# Exploring a minibinder interface with phage phiCTP1 Gp74

Our target was Gp74 of Clostridium phage phiCTP1, from an uncultured Caudovirales phage.

Target sequence: METDPIVPNTDALADKLHTDLGLKTEMGREYLRAIMPLALLMDRKQQDYGSANISLNGELGVMVRTQDKVSRISNLLKKEMQGKPAANNEPIVDSWTDLANYGVIGLLLRTGKWR

Starting minibinder: NPSLLSEEQLKSLLDMFREIVKEYDDEDALVDLAKTFIKTLAAYGAVDEDLDAEDFLEYIRSN

Computed backbone of the complex, before any changes:
Amino acid sequence: METDPIVPNTDALADKLHTDLGLKTEMGREYLRAIMPLALLMDRKQQDYGSANISLNGELGVMVRTQDKVSRISNLLKKEMQGKPAANNEPIVDSWTDLANYGVIGLLLRTGKWR
Amino acid sequence: NPSLLSEEQLKSLLDMFREIVKEYDDEDALVDLAKTFIKTLAAYGAVDEDLDAEDFLEYIRSN
Repeated sequence: METDPIVPNTDALADKLHTDLGLKTEMGREYLRAIMPLALLMDRKQQDYGSANISLNGELGVMVRTQDKVSRISNLLKKEMQGKPAANNEPIVDSWTDLANYGVIGLLLRTGKWR
Repeated sequence: NPSLLSEEQLKSLLDMFREIVKEYDDEDALVDLAKTFIKTLAAYGAVDEDLDAEDFLEYIRSN
């Protein structure tokens, strides 16, 4: 039968990569820790949707998606500054996460590695 | 000048934007996004730069 669930410790892996890559700064460590969940999410979405959805419009389609995510972040920051409650269906972290991954996908498209 | 977008590319971008519209719950924020999207499409010759954002949103929601 299947084994026990695996609970990945992405912080420990990121810290090892920080050392192995020879990064020198505390922010370099925090950067690696931040991108591990992003990579897991991108890989899961890739398994669900494949590459063709993004490939149809390439970088232009990615750019349009980034416009959407920037608009959502701007609106949520404005609501926070006004003291309004956030919408209950999209935390700001989700929009930041998607924006970061679209940036990487744009790079993969530019370098010919999005397939 | 002719559009830099094929009919297929334009349709795909419009379908993408239609899905984004369904996710918004703040009309003023959506109108602002539509203005940006119209400017993008107009830069590629796909729409008139003077296209009104609220008219465009009505078209998107109706199709």

Every structure and every change in binding here came from a computational model, and none was measured.

## 1. Y24K

We began with Y24K, and the modelled interface deteriorated. The binder's loop tyrosine had hydrogen-bonded to target D68 and rested against D68 and R72. With lysine, no reliable bound arrangement emerged. A positive charge might seem suited to D68, but it probably could not replace the ring.

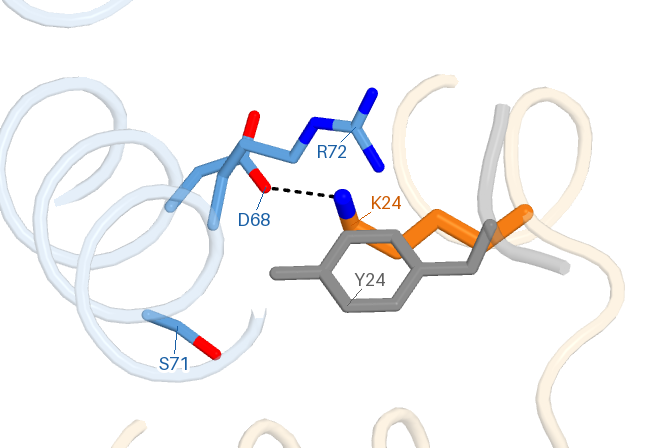
Y24K beside target D68, S71 and R72, with the old side chain gray, the new one orange and target residues blue. Each close-up shows one of several predicted models, with close polar atoms joined by dashes; a bond that most other predictions lack is treated as absent in the text.

## 2. A29G

A29G, in the binder's second helix, was predicted to be neutral. Alanine had leaned on target N75, whereas glycine only grazed S71 and N75. Binder Y24 traded its hydrogen bond to D68 for one to N75, and binder I20 lost touch with R65. The methyl group seemed dispensable, and we kept the starting design.

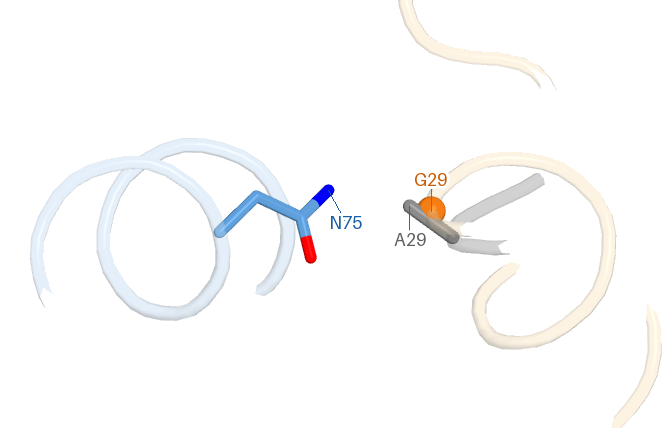
A29G near target N75.

## 3. Y24I

With Y24I, computed binding went down. Again the model could not settle on a complex. Isoleucine is hydrophobic, but lacks both the flat ring and the hydroxyl that tyrosine had offered target D68 and R72. Together with lysine, this suggested that neither charge nor greasiness alone was enough.

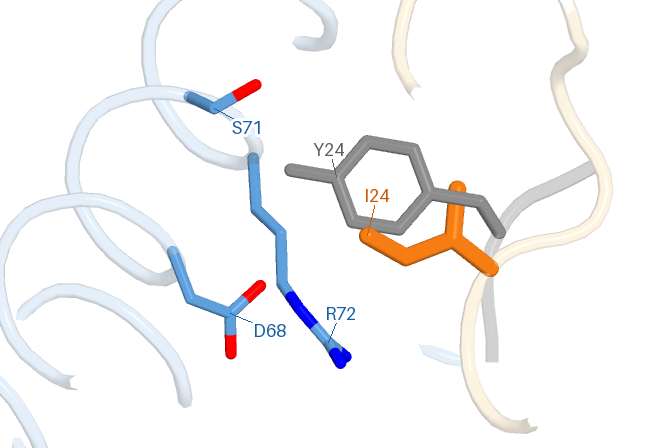
Y24I with target D68, S71 and R72.

## 4. M16F, I20L and L33I

The candidate combining M16F, I20L and L33I was inferior by the score. Binder M16 had covered target G61 and V64, I20 had met R65 and D68, and L33 had lain along Q67, D68 and S71. All three stayed hydrophobic, yet the complex became uncertain. Shape presumably mattered, though we could not blame any one mutation.

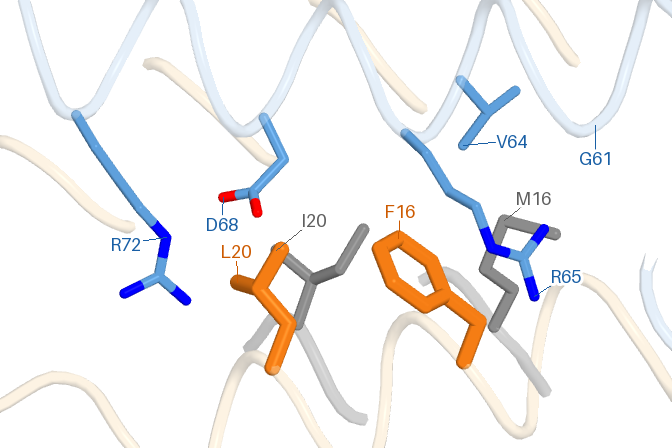
M16F and I20L facing target G61, V64, R65, D68 and R72.

## 5. M16L

Now take M16L, in the first helix: the modelled interface improved greatly. Leucine kept methionine's contacts with target G61 and V64 and added N57 and R65. Binder S12 gained a backbone hydrogen bond to N57, while I20 let go of R65.

Why might that help? A glycine leaves a shallow hollow on a helix surface, and branched, less flexible leucine may have filled the one at G61 more snugly. This became the current lead.

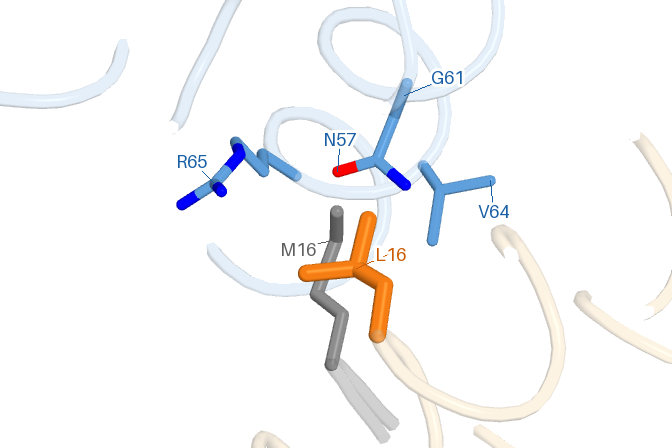
M16L among target N57, G61, V64 and R65.

## 6. I20Y

One turn along that helix, I20Y was predicted to be deleterious. Tyrosine touched target D68 just as isoleucine had, and binder Y24 gained a hydrogen bond to D68's backbone. But binder L16 lost N57 and G61, and S12 lost its backbone bond to N57. The larger ring may have levered the helix away.

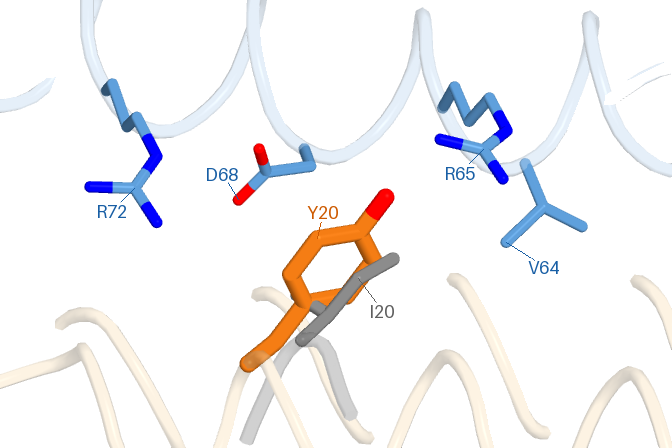
I20Y opposite target V64, R65, D68 and R72.

## 7. P2K, L33F and T36S

Computed binding went up with P2K, L33F and T36S together. Binder position 2 made no lasting target contact before or after. F33 kept leucine's contacts with target Q67 and D68, reached V64, and met S71 through a backbone hydrogen bond. S36 stayed against Q67 and added a backbone bond to it. Binder Y24 also bonded to the backbone of D68, and the backbone of binder A29 to S71.

A larger ring beside a smaller neighbor may have seated the second helix better, although no mutation could claim individual credit. All three entered the current lead.

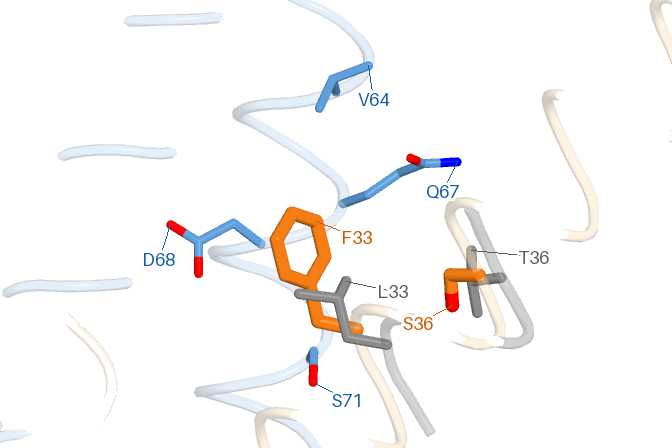
L33F and T36S along target V64, Q67, D68 and S71.

## 8. E23N, D26N and F33Y

Next came E23N, D26N and F33Y, which lowered computed binding. Binder position 23 lost its faint contact with target R72 and E90. Position 26 exchanged a salt bridge with K79 for a hydrogen bond to E90, and Y33 bonded to the backbone of V64.

Binder D25 and D28 formed salt bridges with R72 and K79, respectively, but the backbone bonds linking Y24 to D68 and A29 to S71 disappeared. The loop region had apparently shifted unfavorably.

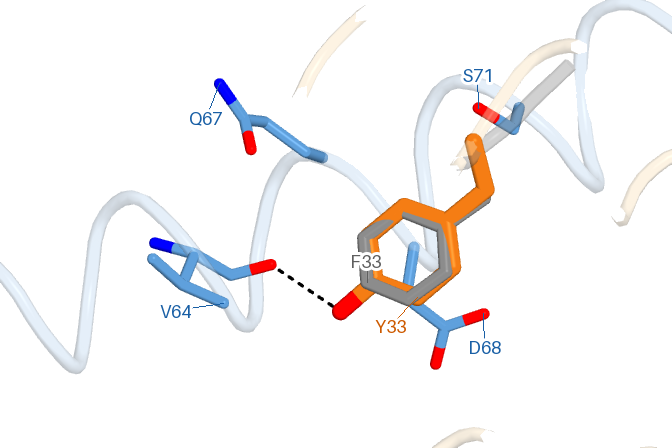
F33Y with target V64, Q67, D68 and S71.

## 9. F33Y

On its own, F33Y left the modelled interface about as good as the current lead's. The ring still lay against target Q67 and D68 and now hydrogen-bonded to V64's backbone, while the backbone bonds from position 33 to S71 and binder S36 to Q67 vanished. The previous decline therefore probably involved the asparagines, alone or in combination with tyrosine. We retained F33.

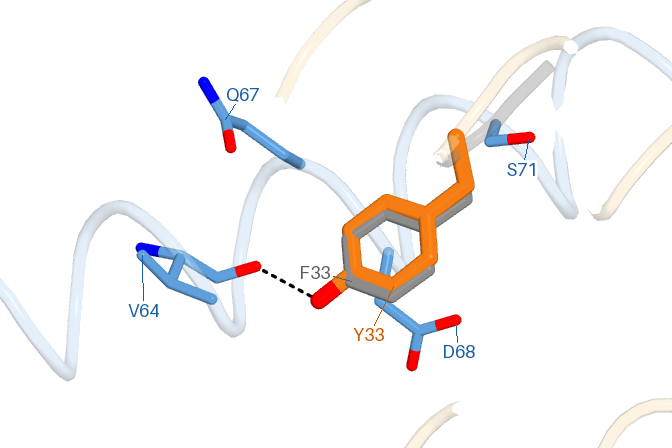
F33Y alone, beside target V64, Q67, D68 and S71.

## 10. L13Q

L13Q made the modelled interface deteriorate sharply. Leucine, on the binder's first helix, had nestled against target L60. Glutamine still reached L60 and even hydrogen-bonded to the backbone of N57. That bond likely could not repay the cost of putting a polar amide against a hydrophobic patch.

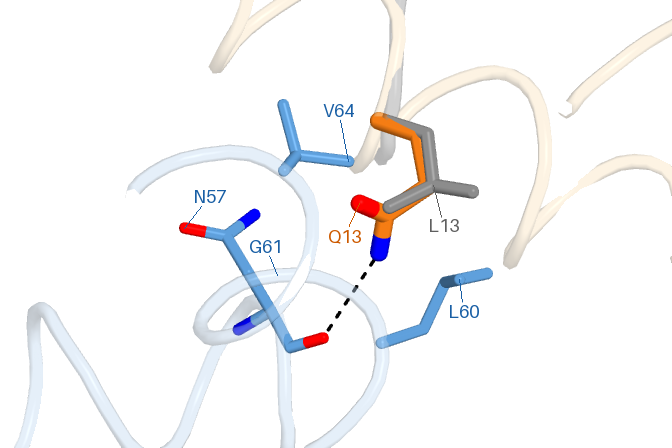
L13Q near target N57, L60, G61 and V64.

## 11. S12G

Next door, S12G was predicted to be beneficial. Serine had hydrogen-bonded to target N57 through both side chain and backbone. Glycine scarcely met N57, and binder L16 lost contact with it too. The contacts did not explain the gain, though a smaller residue may have eased the fit. G12 joined the current lead.

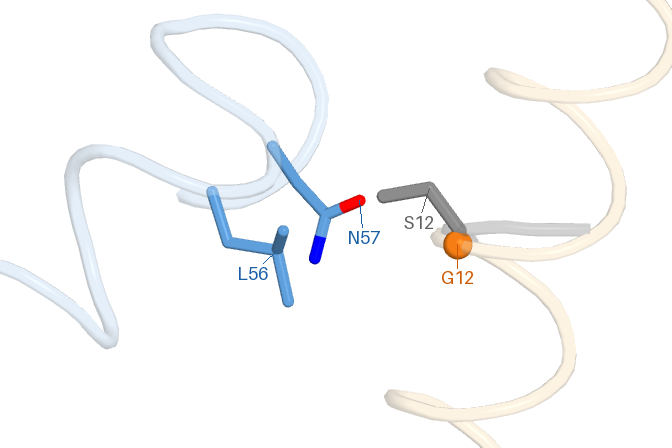
S12G beside target L56 and N57.

## 12. D26L

Computed binding held steady with D26L. The binder's loop aspartate gave up a hydrogen bond to target N75 and a salt bridge with K79, and leucine settled against R72 and L76. Binder D25 and A29 picked up R72, while the backbone bonds involving Y24 and A29 were lost. Gains and losses seemingly cancelled, so D26 stayed.

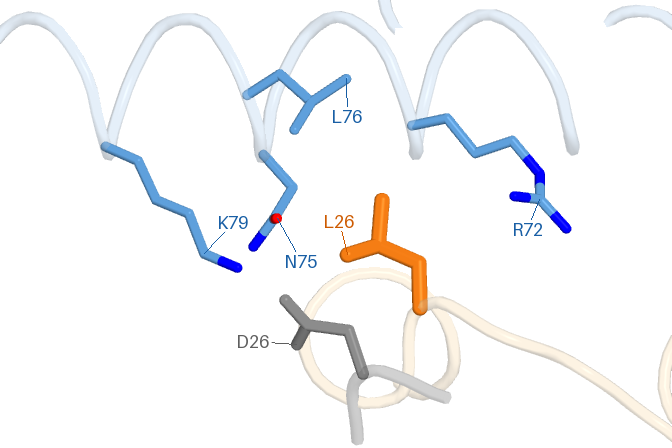
D26L among target R72, N75, L76 and K79.

## 13. L13A

L13A proved inferior to the current lead by the score. Leucine had been pressing against target N57 and L60, which alanine could hardly reach, and binder Y44 lost L60 as well. Think back to glutamine: position 13 apparently needed both bulk and hydrophobic character.

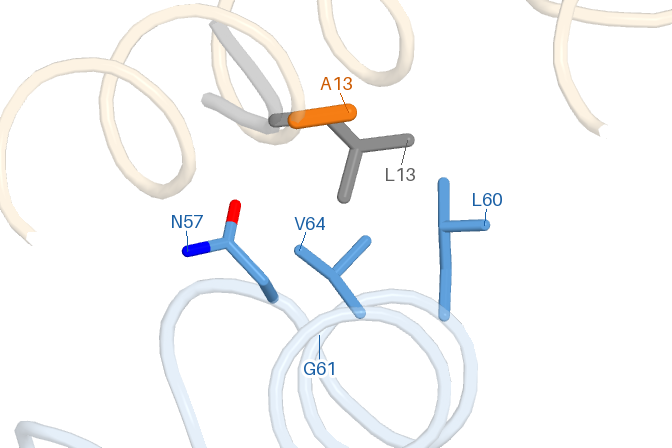
L13A facing target N57, L60, G61 and V64.

## 14. D28S

The model treated D28S, in the second helix, as neutral. A salt bridge with target K78 gave way to a hydrogen bond with N75. Charge pairs at an interface's edge compete with water, which may explain the even exchange. We did not carry it forward.

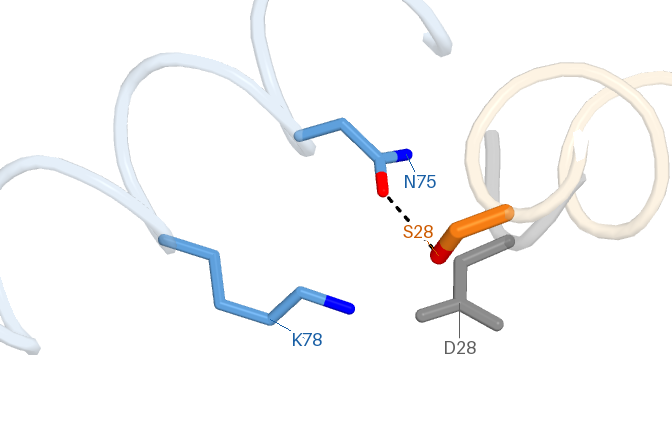
D28S near target N75 and K78.

## 15. D26E

Lengthening the loop's acid with D26E made little difference to computed binding. Glutamate preserved the salt bridge with target K79 but dropped the hydrogen bond to N75. As leucine had suggested, this position seemed permissive, and the current lead stood.

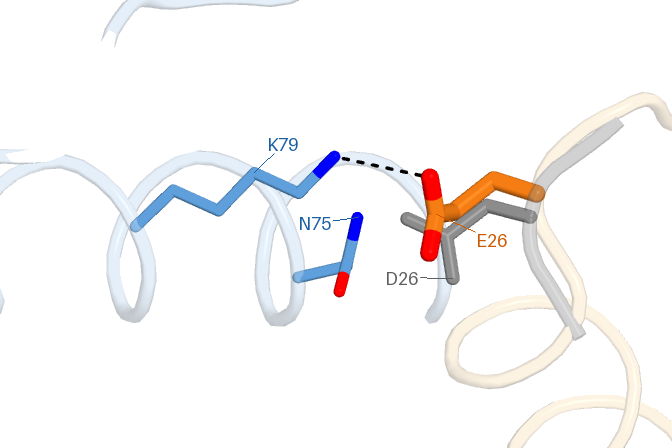
D26E with target N75 and K79.

## 16. G12S, L16Q and Y24R

Together, G12S, L16Q and Y24R were predicted to be strongly deleterious. S12 regained a hydrogen bond to target N57. Q16 bonded to N57 and the backbone of G61, but lost R65. R24 replaced tyrosine's hydrogen bonds and packing with salt bridges to D68 and E90, while approaching the like-charged K69. Binder A29 lost its bond to S71.

Notice how attractive those new polar contacts sound. Yet this candidate reversed a favorable mutation and removed a leucine and a ring, and we could not apportion the loss.

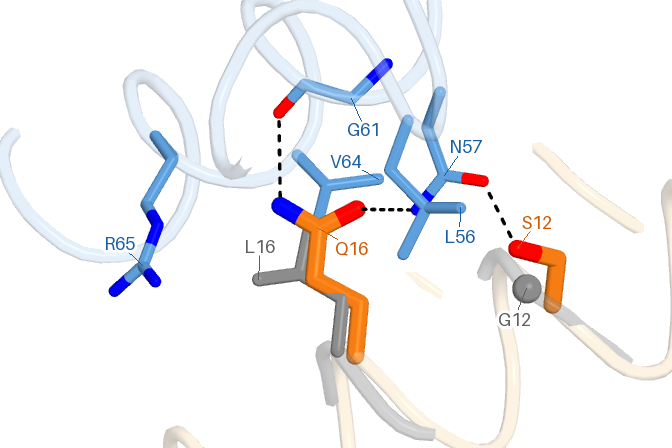
L16Q and G12S opposite target L56, N57, G61, V64 and R65.

## 17. D32E

D32E neither raised nor lowered computed binding appreciably. Aspartate, on the binder's second helix, had just brushed target S71, and the longer glutamate reached a hydrogen bond with S74. That bond was perhaps too exposed to water to add much, and D32 remained.

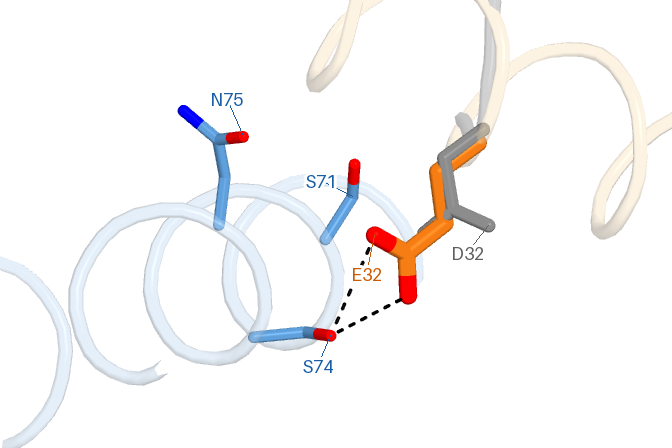
D32E beside target S71, S74 and N75.

## 18. Q9H

With Q9H, computed binding fell steeply. Glutamine, on the binder's first helix, had only skimmed target L60, and histidine made no persistent contact. So small a change in contacts did not account for so large a drop.

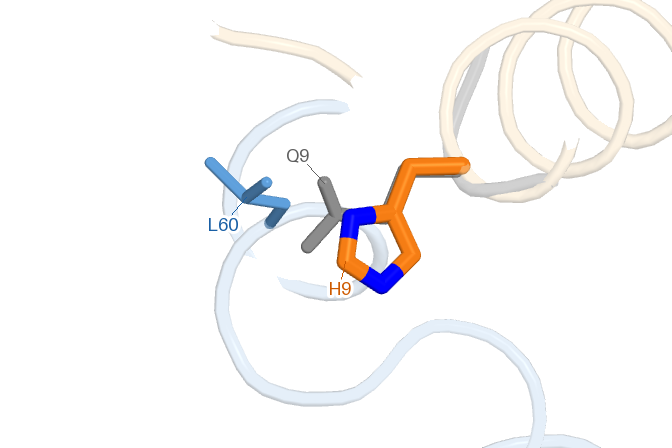
Q9H near target L60.

## 19. T40S

T40S was predicted to be neutral. On the binder's second helix, serine matched threonine's contact with target M63 and its hydrogen bond to Q67. The shared hydroxyl presumably mattered more than the methyl group, and we kept T40.

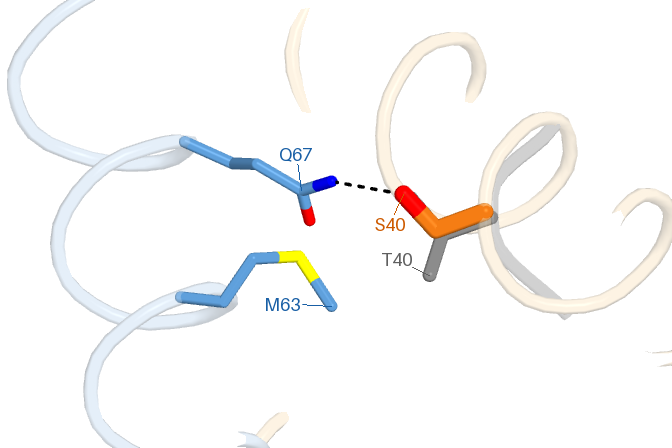
T40S with target M63 and Q67.

## What the predictions favor

The best design was the one from candidate 11, carrying P2K, S12G, M16L, L33F and T36S. It was far superior to the start by the score, and its interface was confidently predicted.

Final sequence: NKSLLSEEQLKGLLDLFREIVKEYDDEDALVDFAKSFIKTLAAYGAVDEDLDAEDFLEYIRSN

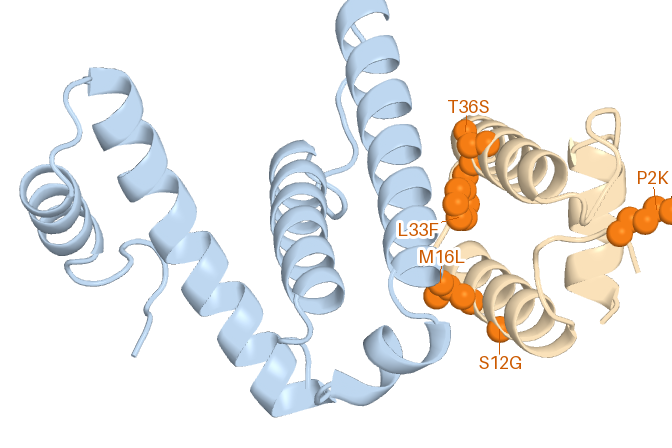
The whole final complex, with the target pale blue, the binder pale orange and side chains that differ from the start as orange spheres.

So what does this target want? The predictions favor hydrophobic cover along its helix: leucine at binder position 13 against L60, and leucine at 16 over G61 and V64, with F37 and Y44 also contacting V64 and L60. They favor isoleucine over tyrosine at 20, and tyrosine at 24 against D68 and R72. Either phenylalanine or tyrosine suited position 33, beside the target's Q67 and D68, while small hydroxyl residues at 36 and 40 met Q67. Glycine was preferred to serine at 12, and positions 26, 28, 29 and 32 tolerated the single mutations tried.

The predictions argue against shrinking L13 or making it polar, replacing Y24 with lysine or isoleucine, and putting histidine at 9. Above all, they caution against trading well-fitted hydrophobic or aromatic side chains for extra hydrogen bonds and salt bridges.